Scientist: The target is an ANTAR domain-containing protein from Actinomycetota: MSLTEELEATETESARVERWRAETLMRVGYDAASAAGLAARSDIDLHRAIELIEAGCPAETALRILL

The starting antibody Fv, numbered sequentially along each chain, is: VH: EVQLVQSGAEVKKPGSSVKVSCKASGGSVNDPTSSWVRQAPGQGLEWMGVILIPAGNTNYAQKFQGRVTITADESTSTAYMELSSLRSEDTAVYYCARKYKDEETGESGDYWGQGTLVTVSS VL: NFMLTQPHSVSESPGKTVTISCTRSSGSIFIITLQWYQQRPGSAPTTVIYDGSKRPSGVPDRFSGSIDSSSNSASLTISGLKTEDEADYYCQSIDVSVKQRVFGGGTKLTVL

Computed backbone of the complex, before any changes:
């Protein structure tokens, strides 16, 4: 496997994880744009994002806390 | 390393209220939520609700809506659960729980208090 | 709203393997925040699996968790059973539609 193929495989896997993160966030109530923005930032913890929604925090307020 | 220490057992009459405390000590708790769970004798675990401590937002299980109040005092690292209009079926062990997240490893789990037996009898 | 259904009890001999199921009644099983708890008599629960398959530090590697999408279930598997594993086991997940935590009914594991 070439270095280029390894980089492409890694980048594809990273995109899959980001997509899965966004889909998970949408499932718990974040709108598509917000979910995409949160998912793109690897420093944003999905568990924290879900806990805020579980505690009754409106999604826009949760975004201000997380960002 | 974090310990959740709850207030002692209580015996209550029907129609009264109980307030159970849960103090966190022995380490840093970085999760902003505190949860409450109960367990009636011989039965399973039943989720009661959660508080988001910095903002004070709460979310309660439908079964307890209107009877449960969860509060927190950040200055003493203590959360409280108050259950009103007590009935005999409220006899249970009441637990507090706090989630933890290890930022370096991604490990997740819970700290649980030791439980507080509340007995409701006439 | 959904339920998490567990068998009431399971039993097996020391050294053997047991699997405890947790079946979600409606909607797809939600892996993130899916937890398994062990509760010994007279004690508070402790986490043995988080996020469906991960172990906290201190939990023996003979405890494992898995998800089966086709049966819409989670499973806790304990291999090399020891008498100290005798306890009640609960799965838990969030019902995202109503933002409530749901526990399974619990499974009593007997090691004989």

Colleague: Every structure and binding outcome here is computed rather than measured.

Scientist: What happens with heavy P32Y and light I32Y/R101Y?

Colleague: That mutant is predicted to be strongly deleterious. Originally, heavy Pro32 rests against target Arg48, light Ile32 nestles among target Leu46, His47 and Ile50, and light Arg101 forms a salt bridge with target Glu54. Three tyrosines may crowd this helix while sacrificing a charge pair, but no reliable pose emerges to confirm that.

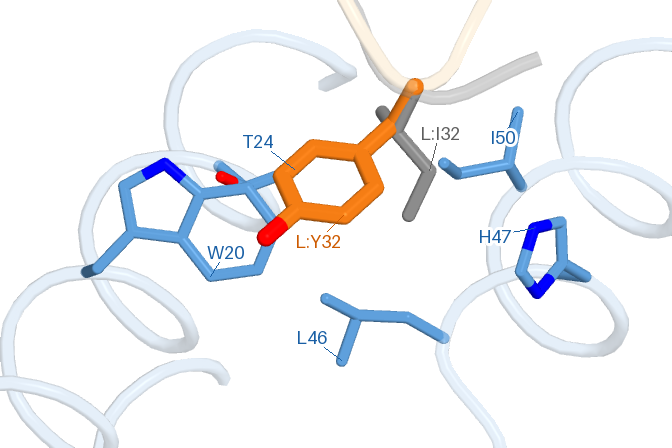
Light I32Y near target Trp20, Thr24, Leu46, His47 and Ile50, with the old side chain gray, the new orange and target residues blue. Each close-up shows one of several predicted models, with close polar atoms joined by dashes; the description keeps to bonds found in a majority of the models.

Scientist: And light F30N/V96A, in CDR-L1 and CDR-L3?

Colleague: It is far less likely to bind than the start, by the model. Light Phe30 covers target Thr24, Arg27, Val28 and Ile50, and light Val96 also meets that valine. The mutant's placement is uncertain, but both smaller side chains plausibly leave this partly hydrophobic patch exposed.

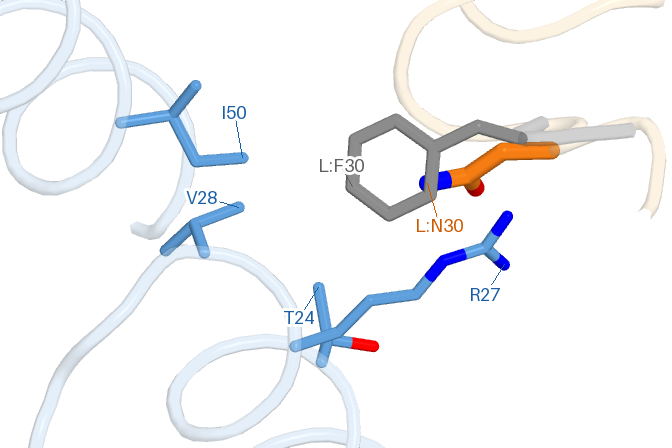
Light F30N beside target Thr24, Arg27, Val28 and Ile50.

Scientist: What about heavy T33S with light I32L/K99R?

Colleague: These are predicted to diminish binding sharply. At the start, heavy Thr33 grazes target Glu51, light Lys99 lies against target Ile53, and light Ile32 sits by target Leu46, His47 and Ile50. The mutations are conservative, so exact shape may matter, though without a dependable pose the cause stays open.

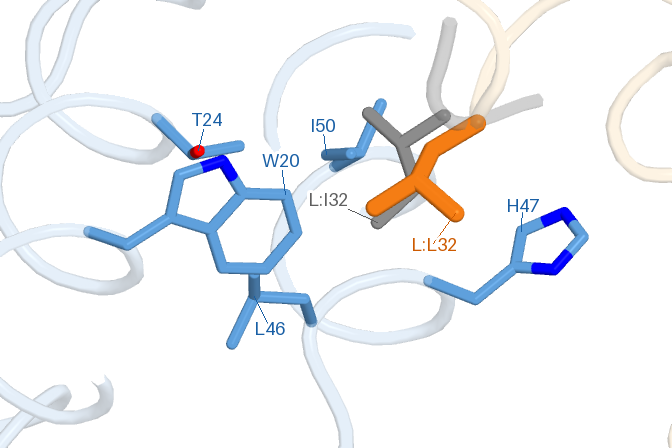
Light I32L among target Trp20, Thr24, Leu46, His47 and Ile50.

Scientist: How does heavy N30R with light D51T/V96Y fare?

Colleague: It is predicted to be deleterious. The backbone of heavy Asn30 hydrogen-bonds to target Arg48, light Asp51 to target His47, and light Val96 touches target Val28. The new contacts are unclear; charge repulsion, a lost hydrogen bond or the tyrosine's bulk could each contribute.

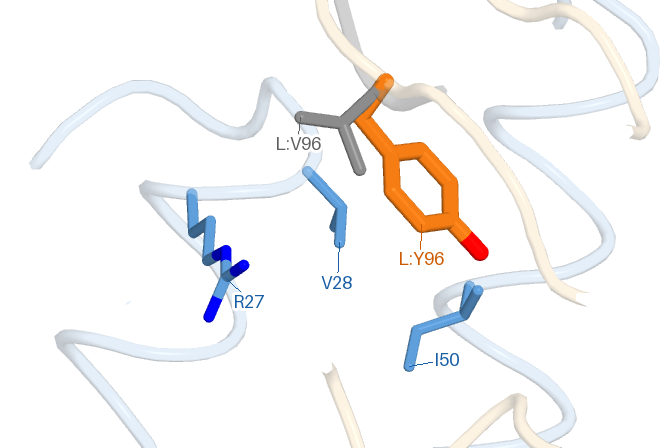
Light V96Y near target Arg27, Val28 and Ile50.

Scientist: And heavy N30E/T33K/N59K, across CDR-H1 and CDR-H2?

Colleague: By the model, binding becomes much less likely. Heavy Asn30 and Thr33 adjoin target Arg48 and Glu51, while heavy Asn59 hydrogen-bonds to the backbone of target Glu54 and leans on Ala55. Long lysines may fit poorly despite the nearby acids, although the mutant cannot be placed reliably.

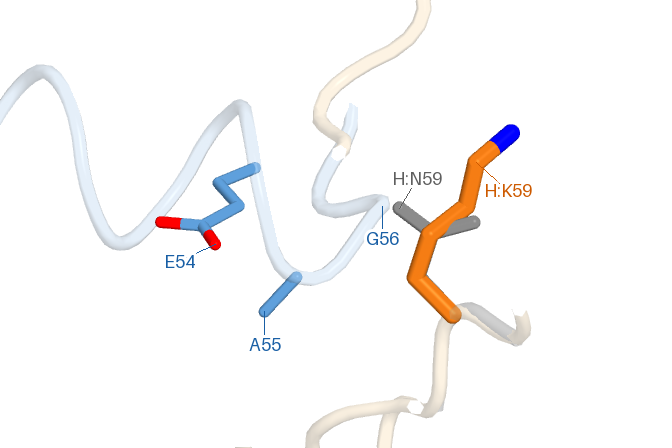
Heavy N59K beside target Glu54, Ala55 and Gly56.

Scientist: What comes of heavy N30I/P32L with light F30D?

Colleague: The combination is predicted to be roughly neutral, so the start remains the best design so far. Light Asp30 trades the ring's broad packing for a salt bridge with target Arg27. Heavy Ile30 loses the backbone bond to target Arg48, but heavy Leu32 and Thr33 now both engage target Glu51. Gains and losses may cancel.

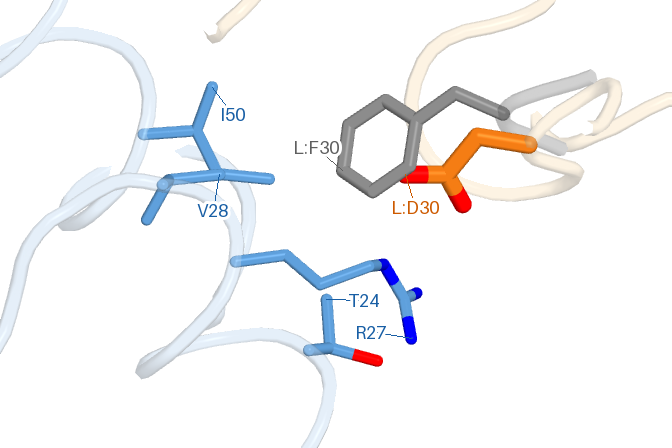
Light F30D with target Thr24, Arg27, Val28 and Ile50.

Scientist: How about heavy N57D with light S28D/I94L?

Colleague: This is predicted to be beneficial and becomes the best design so far. Light Asp28 keeps its backbone hydrogen bond to target Arg27, and light Ile29 adds another, though light Phe30 loses touch with target Ile50. Light Leu94 still meets target Glu54, and heavy Asp57 only skims the target loop from Ala55 to Pro58, as before. An acid near target Arg27 may help, but no single mutation can be credited.

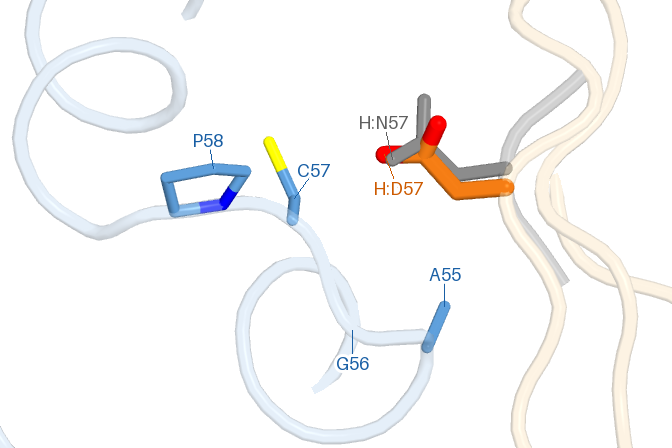
Heavy N57D beside target Ala55, Gly56, Cys57 and Pro58.

Scientist: On that background, what do heavy T33R/L52A and light T33Y do?

Colleague: They are predicted to diminish binding greatly. Beforehand, heavy Thr33 brushes target Glu51 and Ala55, heavy Leu52 contacts target Leu52 and Cys57, and light Thr33 contacts target Ile50. No trustworthy pose results, but enlarging both threonines could cause crowding while alanine leaves a gap.

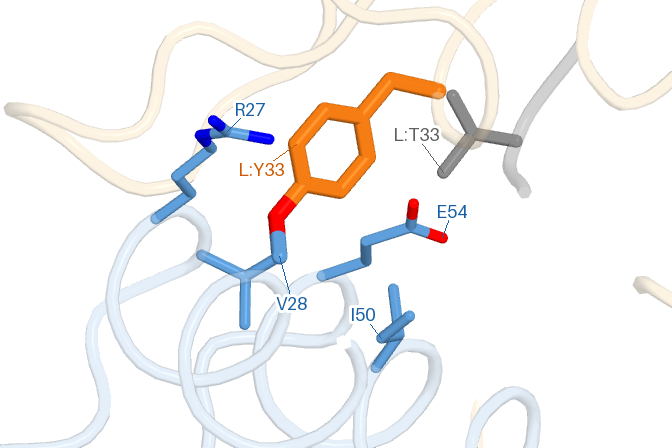
Light T33Y near target Arg27, Val28, Ile50 and Glu54.

Scientist: And heavy S108T with light K99R, in the two CDR3 loops?

Colleague: The pair is predicted to boost binding, and both carry forward. Heavy Thr108 settles against target His47, which serine hardly reaches, perhaps through its extra methyl group. That histidine gains a hydrogen bond from heavy Lys101 and loses packing from light Asp51. Light Arg99 preserves the contact with target Ile53, suggesting that heavy T33S or light I32L explains its earlier poor showing.

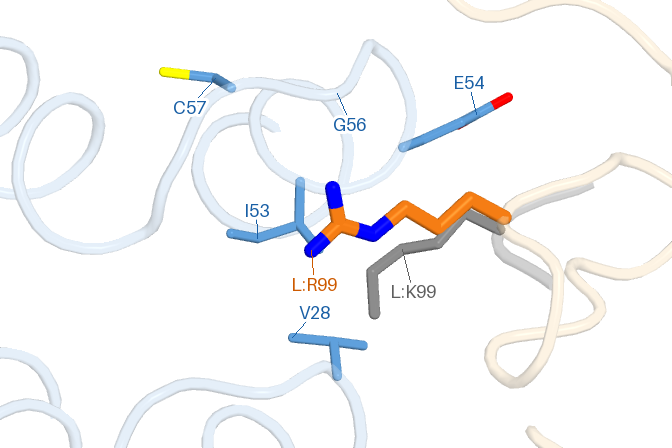
Light K99R with target Val28, Ile53, Glu54, Gly56 and Cys57.

Scientist: What follows from heavy D31R/P32H/D57N?

Colleague: The mutant is more likely to bind, by the model, and is now the best design so far. Heavy Arg31 gives up aspartate's salt bridge with target Arg48 and lies against it despite their like charges. Heavy His32 makes only glancing contact, as does the restored heavy Asn57. Removing an acid near target Glu51, which heavy Thr33 now presses against, may compensate, but the contacts explain this only partly.

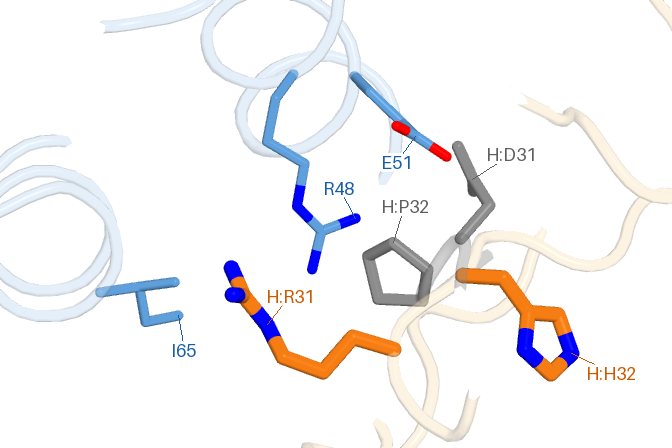
Heavy D31R/P32H near target Arg48, Glu51 and Ile65.

Scientist: What about heavy H32D with light T33Y/R101N?

Colleague: The predicted effect is deleterious. Light Asn101 keeps just a hydrogen bond to target Glu54, replacing a salt bridge and packing. Light Tyr33 leaves target Ile50 for His47 and Glu51, and heavy Asp32 brings an acid toward that same glutamate. The lost charge pair may outweigh the tyrosine's new contacts.

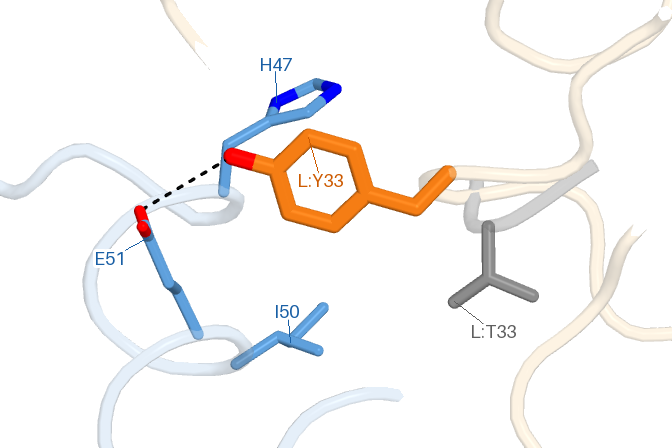
Light T33Y with target His47, Ile50 and Glu51.

Scientist: And light I29P/D51R?

Colleague: Binding is predicted to diminish steeply. In the best design so far, the backbone of light Ile29 hydrogen-bonds to target Arg27, and light Asp51 bonds to and rests against target His47. The new arrangement is uncertain, but proline could distort CDR-L1, and arginine cannot accept a hydrogen bond as aspartate can.

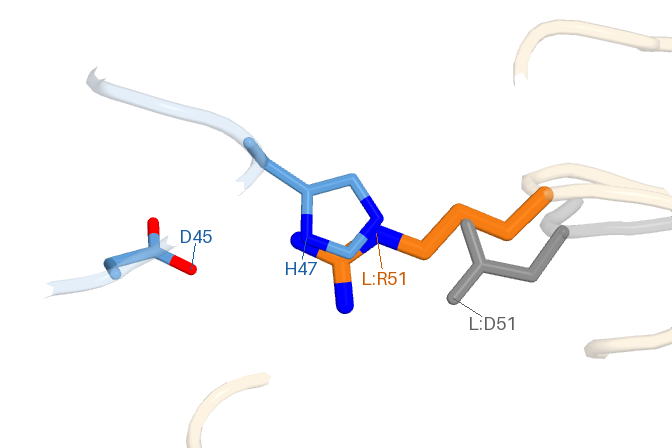
Light D51R near target Asp45 and His47.

Scientist: How does heavy T58S with light F30Y/D51K do?

Colleague: The model makes it far less likely to bind, and gives no dependable pose. Heavy Thr58 scarcely reaches target Ala55, so suspicion falls on the light chain. Tyrosine adds a hydroxyl where the ring meets target Thr24, Arg27 and Val28, and lysine removes the acidic partner of target His47.

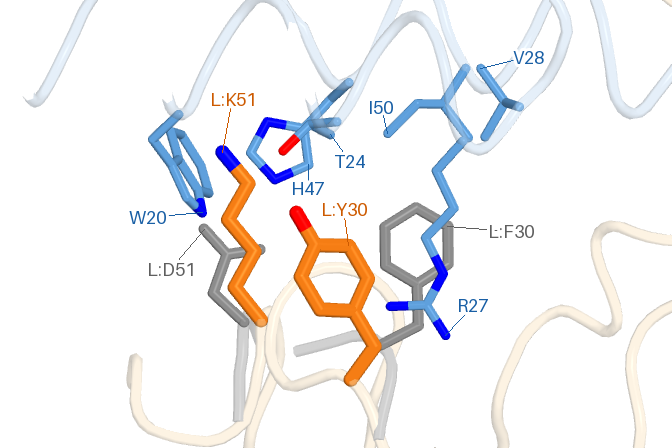
Light F30Y/D51K with target Trp20, Thr24, Arg27, Val28, His47 and Ile50.

Scientist: What of heavy T33R/N59M with light R101K?

Colleague: That is predicted to be highly deleterious. It replaces the side chains behind three polar links: heavy Thr33 to target Glu51, heavy Asn59 to the backbone of target Glu54, and light Arg101 to that residue's carboxylate. Lysine keeps the charge, so hydrogen-bond geometry may matter, though the mutant's contacts are unresolved.

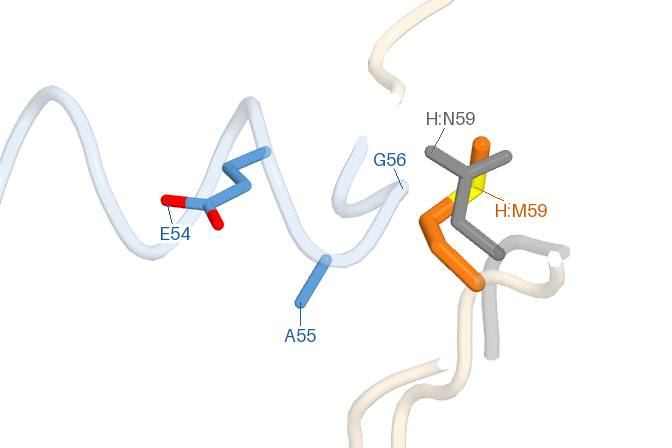
Heavy N59M beside target Glu54, Ala55 and Gly56.

Scientist: And heavy L52D/N57Y with light L94V?

Colleague: It comes out about neutral in the prediction and is not kept. Heavy Asp52 exchanges hydrophobic contact with target Leu52 for a salt bridge to target Arg48, and heavy Tyr57 spreads over target Ala55 to Pro58 and Thr61. Light Val94 still touches target Glu54, while light Arg101 loses its packing there. These trades may offset one another.

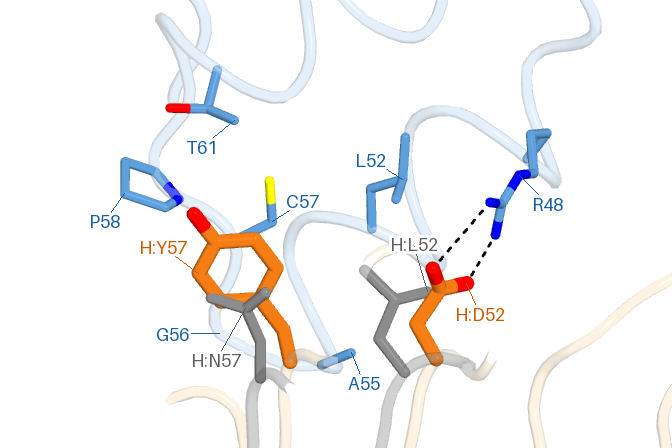
Heavy L52D/N57Y with target Arg48, Leu52, Ala55 to Pro58, and Thr61.

Scientist: Which design is best overall?

Colleague: The one carrying heavy D31R/P32H/S108T and light S28D/I94L/K99R, which by the model is far more likely to bind than the start: VH: EVQLVQSGAEVKKPGSSVKVSCKASGGSVNRHTSSWVRQAPGQGLEWMGVILIPAGNTNYAQKFQGRVTITADESTSTAYMELSSLRSEDTAVYYCARKYKDEETGETGDYWGQGTLVTVSS VL: NFMLTQPHSVSESPGKTVTISCTRSSGDIFIITLQWYQQRPGSAPTTVIYDGSKRPSGVPDRFSGSIDSSSNSASLTISGLKTEDEADYYCQSLDVSVRQRVFGGGTKLTVL

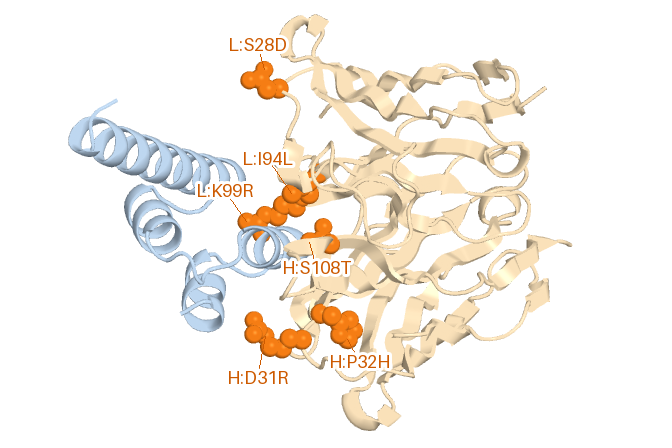
The final complex, with the target pale blue, the binder pale orange and side chains that differ from the start as orange spheres.

Scientist: So what does this target want from a binder?

Colleague: The predictions favor hydrophobic cover for the helical patch around target Val28, Leu46 and Ile50, supplied by light Phe30, Ile32 and Val96, with backbone hydrogen bonds from light Asp28 and Ile29 to target Arg27. They also favor well-fitted polar partners: light Asp51 and heavy Thr108 at target His47, heavy Lys101 at target Asp45, compact heavy Thr33 at target Glu51, and light Arg101 with heavy Asn59 at target Glu54. Acids at light 30 or heavy 52 appear tolerable when a salt bridge replaces their packing.

Because the mutations come in groups, the cautions are inferences. The predictions favor avoiding positive charge at light 51, bulky residues at position 33 of either chain, and replacement of light Ile32, light Arg101 or heavy Asn59.